# Fitting a nanobody to a helical site on a Leucobacter regulator

A protein surface that mixes charged and nonpolar side chains poses a double problem: a binder must cover the nonpolar patches without burying nearby charges unpaired. The target here, a Leucobacter transcriptional regulator with an XRE-family helix-turn-helix domain, offered such a surface, mostly on helices. Structures and outcomes alike were computed, with binding inferred from how well each modelled complex fitted together rather than from measurement.

Target sequence: MVLMRQEIGDVLRDFRLQKGRTLRQVAGEASVALGYLSEVERGQKEASSEILAAVAEALQTPLSVIMGEVSERLAVIEGLSLPISSGVPDTVPAEFVSGYAPALVS

Starting nanobody: EVQLVESGGGLVQPGGSLRLSCAASDYIESFNSTGWYRQAPGKGREFVAAISKYGLGYYADSVKGRFTISRDNSKNTVYLQMNSLRAEDTAVYYCAARDASNPGITYWGQGTQVTVSS

Structure prediction before any mutation:
């Protein structure tokens, strides 16, 4: 959760810089305060869903692309990819064939 | 099968520089990300830096400002420029690429040794 806020901020800043946009331009187009957007980019504030959507629109970047980049960075940093040598290609997480109550739900 | 070949490792004095290369057997743009991990003796594998398919580079805190990741799509190669090297940077550096079509799959290189010593 705290890591997610930091990564979201980093990704927003990186896309903004890649597109050659200033904080002022993006904040104005998203109708958010300049200082607030600065704090969001630095991971100091957690942006609401509405703010994320408005900033994505101001960046002319689909929210799905932004969140996909966040997801990819988290996966890379956390090391969630298993080595291929582990030999477990198909863990079937969505189709548990049993109606067995999972002990891990609580 | 995707193959990744690292090169550029070696012995360097503290404060020195090295540039690592990771050449891919497939188009580098076909990966969600390509980057570097490192593992020192007796330690776990540690993220160092990666570049996303959108060309965005990102780094572990321990290397920010000293290391720069880049790519050359015409050569299917990702580079890690390592400046201001320290003894703590001594490790085997592994190139890794995450498959875009199957995100659970990561391809690994064989590793290249970087040693920072007086």
């Amino acid at each position: 959760m705290v890591l997610m806020r930091q990564e979201i901020g980093d990704v927003l800043r990186d896309f903004r810089l890649q597109k050659g946009r200033t904080l002022r331009q993006v904040a104005g187009e998203a109708s958010v305060a300049l200082g607030y957007l600065s704090e969001v980019e630095r991971g100091q504030k957690e942006a609401s869903s509405e703010i994320l959507a408005a900033v994505a629109e101001a960046l002319q970047t689909p929210l799905s692309v932004i969140m996909g980049e966040v997801s990819e960075r988290l996966a890379v940093i956390e090391g969630l990819s298993l080595p291929i040598s582990s030999g477990v290609p198909d863990t079937v997480p969505a189709e548990f064939v049993s109606g067995y109550a999972p002990a891990l739900v609580s | 099968e995707v193959q990744l070949v690292e090169s550029g490792g070696g012995l360097v004095q503290p404060g020195g520089s090295l540039r690592l290369s990771c050449a891919a057997s497939d188009y580098i743009e076909s990966f969600n990300s390509t980057g570097w991990y490192r593992q020192a003796p007796g330690k776990g594998r540690e993220f160092v830096a990666a570049i996303s398919k959108y060309g965005l580079g990102y780094y572990a805190d321990s290397v920010k400002g000293r290391f720069t990741i880049s790519r050359d799509n015409s050569k299917n190669t990702v580079y890690l420029q390592m400046n201001s090297l320290r003894a703590e940077d001594t490790a085997v550096y592994y190139c890794a690429a995450r498959d875009a079509s199957n995100p659970g799959i990561t391809y690994w290189g064989q590793g290249t040794q970087v040693t920072v010593s007086s």

Residues were numbered sequentially along each chain, without an antibody numbering scheme. Each step made one or more changes to the nanobody serving as the reference, the best design up to that point.

At the start, binder N32 and S33 in CDR1 and R98 in CDR3 converged on target E72. In CDR2, S52 hydrogen-bonded to target E69, Y54 and L56 met the region around target F15, and Y58 lay against target R73 and V76. Framework residues Y37 and F47 also reached target V76.

## 1. Y58I, R98L and T106W

With Y58I, R98L and T106W, the nanobody was predicted to grip the target far less well. No reliable complex emerged. Leucine could not reproduce the salt bridge from R98 to target E72, a plausible cost, but the Y58 ring was also lost and bulk was added at peripheral CDR3 position 106.

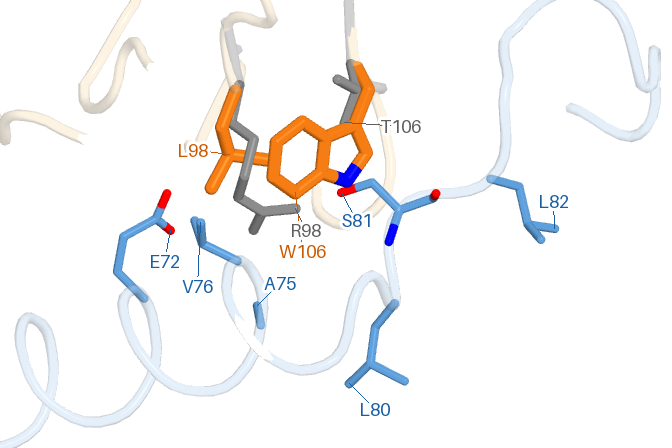
T106W and R98L laid onto the earlier pose near target E72, V76 and S81, with old side chains gray, new ones orange and target residues blue. In every panel, a dashed line is a polar contact in that particular model; the text goes by what most predictions agree on, which may be fewer bonds.

## 2. S33Y, G57D and Y58I

Relative to the reference, S33Y, G57D and Y58I greatly weakened the predicted association. The variant could not be placed with confidence. Tyrosine may have been too large where S33 had hydrogen-bonded to target E72, and G57D put an acid in CDR2 near target D14.

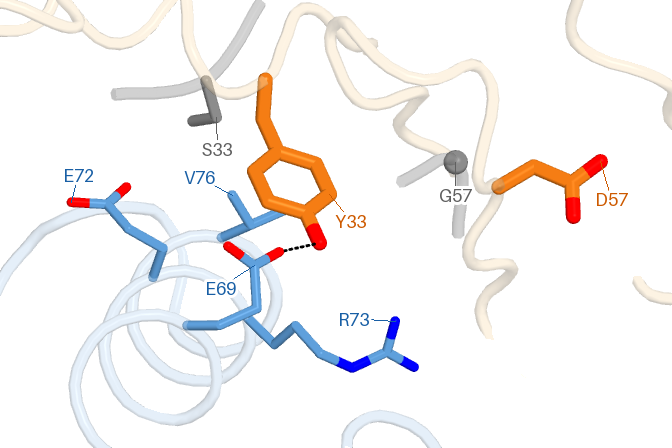
S33Y and G57D with target E69, E72, R73 and V76.

## 3. L56F, Y58A and I105G

The net result of L56F, Y58A and I105G was poorer predicted binding. F56 kept leucine's target partners, D14, F15, Q18 and E69, but neither A58 nor G105 held a lasting contact. The binder moved, and Y37 lost its hydrogen bond to the target V76 backbone. Uncovering target R73 and V76 seemed the likeliest cost.

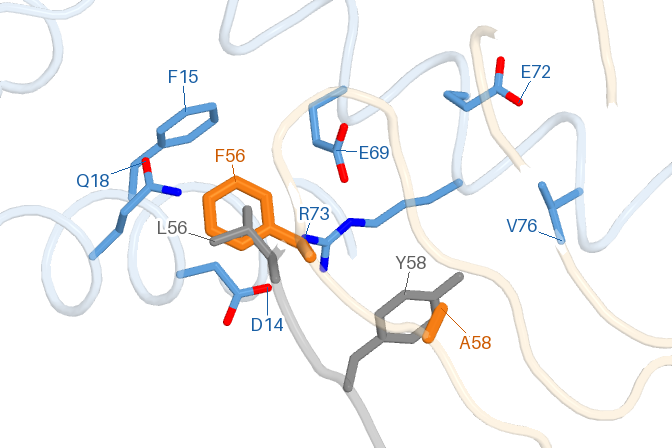
L56F and Y58A with target D14, F15, R73 and V76.

## 4. S33N, S52D and Y58W

By the model's reckoning, the variant with S33N, S52D and Y58W was a much weaker binder than the reference. Its placement was uncertain. S52D set a carboxylate where serine had hydrogen-bonded to target E69, suggesting repulsion, although the larger residues at 33 and 58 could also have interfered.

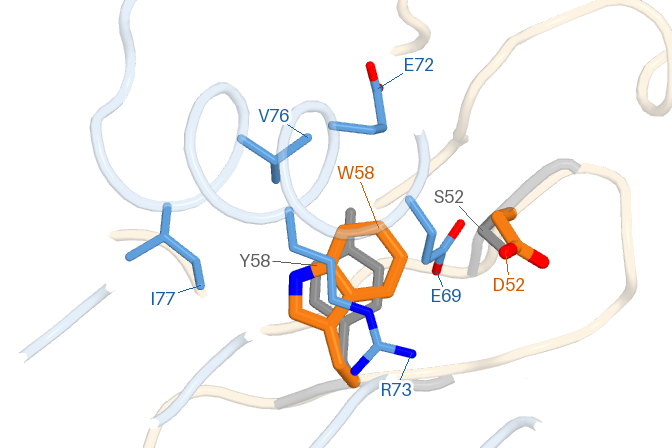
Y58W and S52D laid onto the earlier pose near target E69, R73 and V76.

## 5. Y58R, R98K and G104D

The binder was changed by Y58R, R98K and G104D, and a large predicted impairment followed. No dependable binding geometry was found. R58 would have faced the like charge of target R73, while K98 kept its charge but lacked the guanidinium group that had paired with target E72.

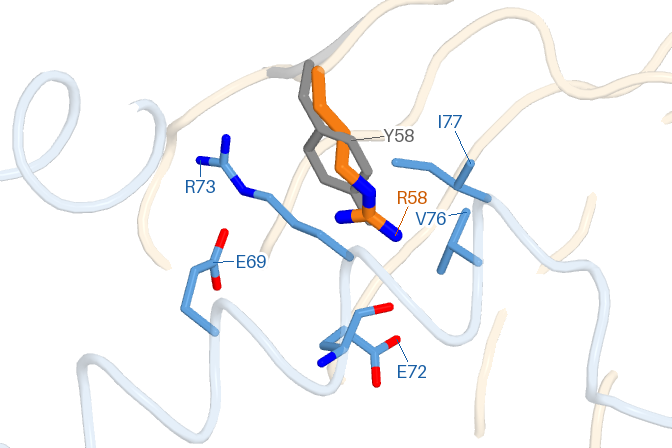
Y58R laid onto the earlier pose near target R73 and V76.

## 6. N32Q, Y54R and T106K

With N32Q, Y54R and T106K, the modelled grip was worse. Q32 only grazed target E72, R54 merely brushed target F15 and V65, which tyrosine had covered, and K106 found no stable partner. As the binder shifted, Y37 lost its hydrogen bond and R98 its close packing with target E72. Added positive charge apparently did not compensate for the looser fit.

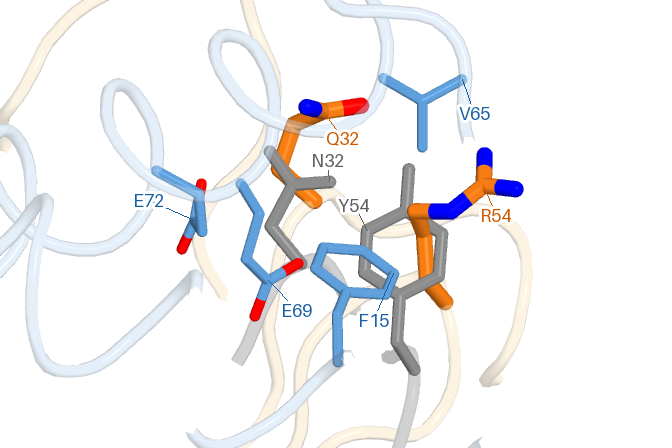
Y54R and N32Q with target F15, V65, E69 and E72.

## 7. N32R

Relative to the reference, N32R left the predicted association essentially unaltered. Arginine rested against target E72 as asparagine had, without forming a salt bridge, and Y58 slipped off target V76. The starting design remained the reference.

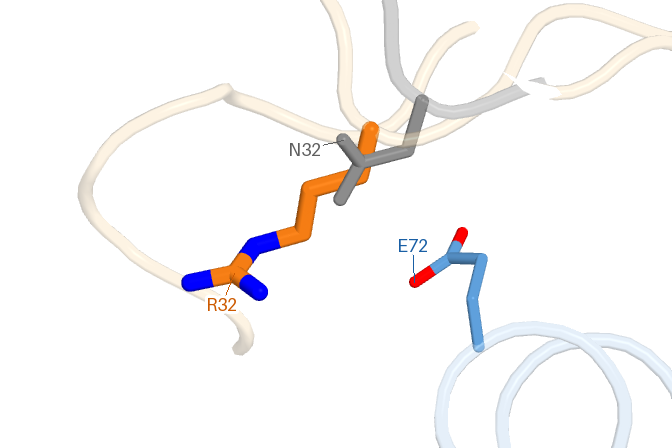
N32R beside target E72.

## 8. L56K

The verdict on L56K was poorer predicted binding. Lysine retained target D14 but gave up F15, Q18 and E69. Binder Y54 gained contact with target E69 while losing V65 and its backbone hydrogen bond to Q18. Despite the flanking acids, this position appeared to favor a nonpolar side chain.

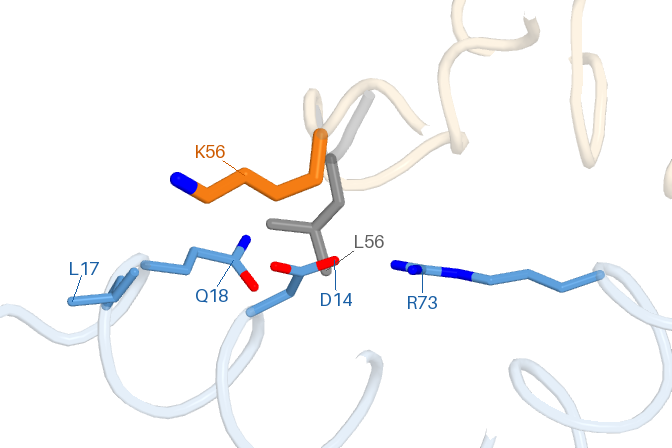
L56K, with the old binder laid onto the new pose, near target D14, Q18 and R73.

## 9. S33Q, A50V and Y54W

By the model's reckoning, S33Q, A50V and Y54W made a far weaker binder. The complex was too uncertain for its contacts to be read. Each change enlarged a side chain, near target E72, V76 and F15 respectively, so crowding was a possible cause.

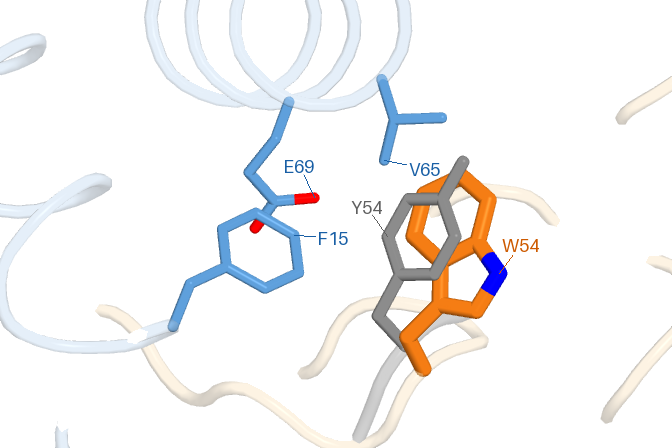
Y54W laid onto the earlier pose near target F15, V65 and E69.

## 10. Y58F

The binder was changed by Y58F, and predicted binding was enhanced. Phenylalanine lay against target R73 and V76 just as tyrosine had, though the binder repositioned. The contacts did not explain the gain; perhaps the hydroxyl, which had no hydrogen bond to the target, had been costly to bury. This variant became the reference.

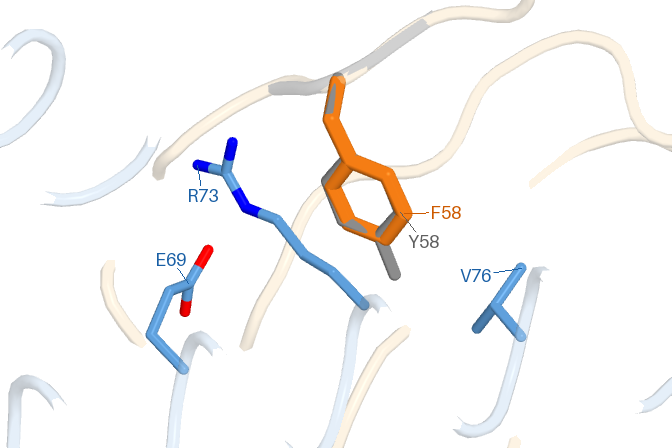
Y58F, with the old binder laid onto the new pose, near target E69, R73 and V76.

## 11. L56M, F58M and G104L

With L56M, F58M and G104L, the computed grip was far worse. M56 lost target Q18, as did the backbone hydrogen bond from binder Y54. M58 still reached target R73 and V76 and added E72, while L104 skimmed target L82. Flexible methionines may have seated CDR2 less firmly than leucine and an aromatic ring.

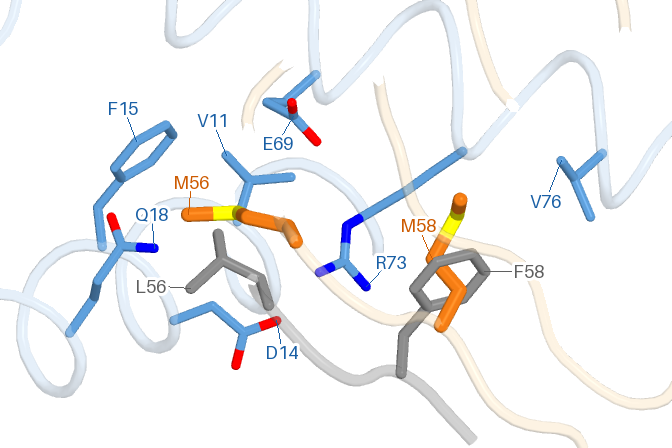
L56M and F58M with target F15, Q18, R73 and V76.

## 12. N32R, Y54N and I105R

Relative to the reference, N32R, Y54N and I105R strengthened the predicted association. N54 gave up target V65 but kept F15 and the backbone hydrogen bond to Q18, and added a hydrogen bond to E69. R105 formed a salt bridge with target D90, in a loop, where isoleucine had made no lasting contact. R32 stayed against target E72.

Since N32R alone had been neutral earlier, the new polar pairings were the likelier explanation, although neither was tested separately. All three changes joined Y58F in the new reference.

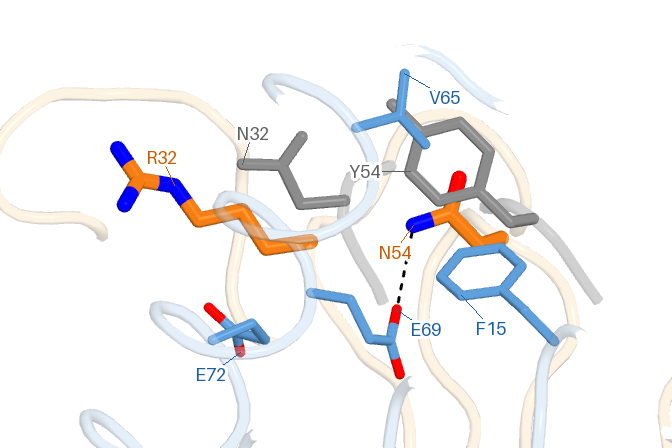
Y54N and N32R with target F15, V65, E69 and E72.

## 13. R32K, N54Y and F58I

The net result of R32K, N54Y and F58I was much poorer predicted binding. K32 scarcely reached target E72. Y54 regained target V65 but forfeited the hydrogen bond to E69, and binder L56 lost target Q18. I58 still touched target R73 and V76, though perhaps less snugly than a flat ring.

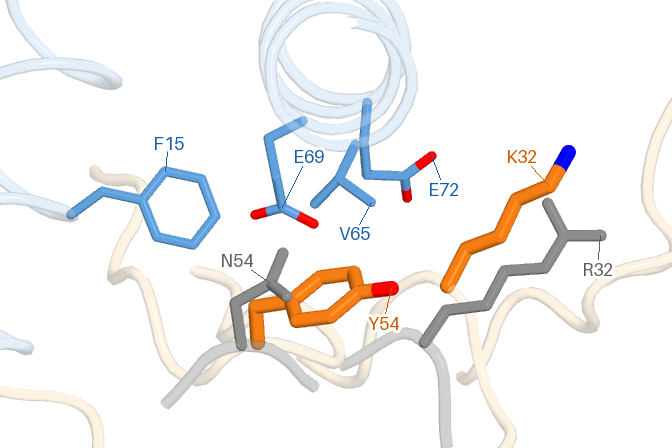
N54Y and R32K with target F15, V65, E69 and E72.

## 14. L56M

By the model's reckoning, the L56M variant was a weaker binder than the reference. Methionine kept the same target partners, D14, F15, Q18 and E69, and binder Y37 even recovered its hydrogen bond to the target V76 backbone. The contacts thus left the loss unexplained, although branched leucine may have fitted better or cost less to immobilize.

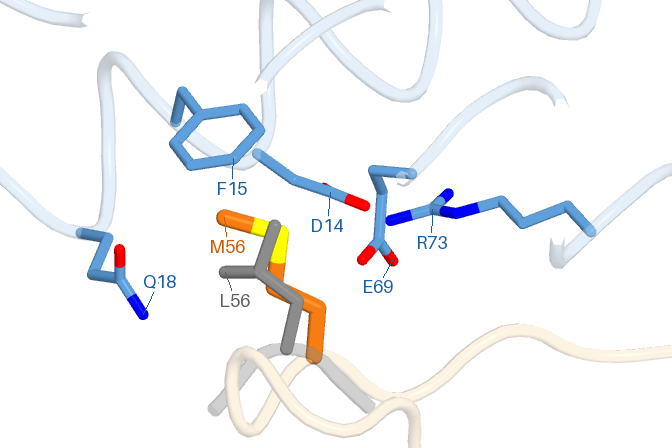
L56M with target D14, F15, Q18 and E69.

## 15. R32E, S33I and L56K

The binder was changed by R32E, S33I and L56K, and predicted binding was severely impaired. No credible arrangement of the complex resulted. E32 would have brought like charge to target E72, I33 could not supply serine's hydrogen bond to it, and L56K had already been unfavorable alone.

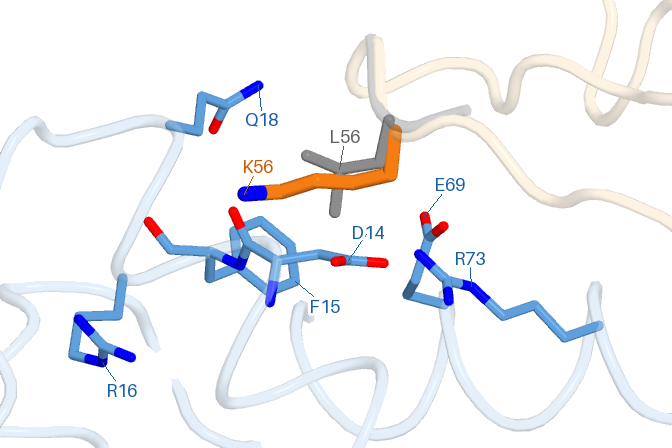
L56K laid onto the earlier pose near target D14, F15, Q18 and E69.

## 16. N54H, G104L and R105L

With N54H, G104L and R105L, the nanobody was expected to grip the target less well. H54 preserved asparagine's interactions and added target V65. Binder L104, R45 and W108 gained target L80, L82 and S81, respectively. However, L105 lost the salt bridge to target D90, which suggested that this ion pair was worth more than the added packing.

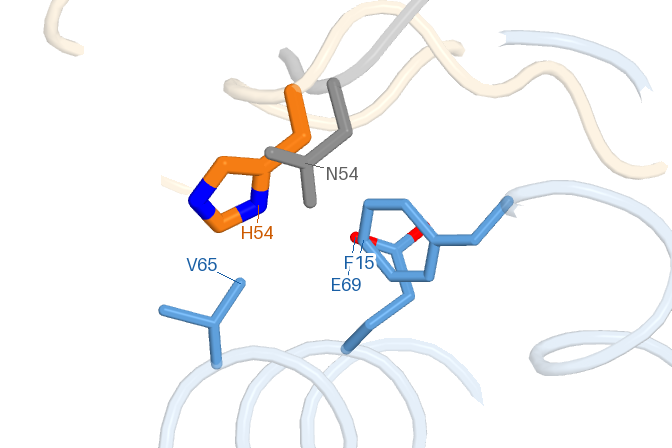
N54H with target F15, V65 and E69.

## What the predictions favored

The best design came from step 12 and carried N32R, Y54N, Y58F and I105R. Its interface was modelled with confidence, and it was predicted to bind far better than the start.

Final nanobody: EVQLVESGGGLVQPGGSLRLSCAASDYIESFRSTGWYRQAPGKGREFVAAISKNGLGFYADSVKGRFTISRDNSKNTVYLQMNSLRAEDTAVYYCAARDASNPGRTYWGQGTQVTVSS

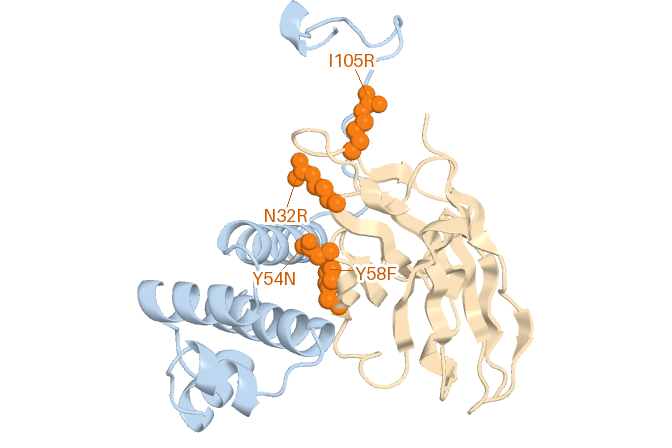
The final complex, with the target pale blue, the binder pale orange and side chains that differ from the start as orange spheres.

The predictions favored a nonpolar center bordered by matched polar groups. Single changes gave the clearest evidence: phenylalanine was preferred to tyrosine at binder position 58, against target R73 and V76, and leucine to lysine or methionine at 56, beside target F15. Framework Y37 and F47 completed the nonpolar cover over target L80 and V76.

Support for the polar positions came from combined changes and was less certain. The favored arrangement met target E72 with a small hydrogen-bond donor at 33 and arginine at 98, E69 with serine at 52 and asparagine at 54, and D90 with arginine at 105. Position 32 accepted asparagine or arginine. The predictions argued against acids facing the target's carboxylates, larger residues at 33, loss of either salt bridge, and replacement of the phenyl ring at 58.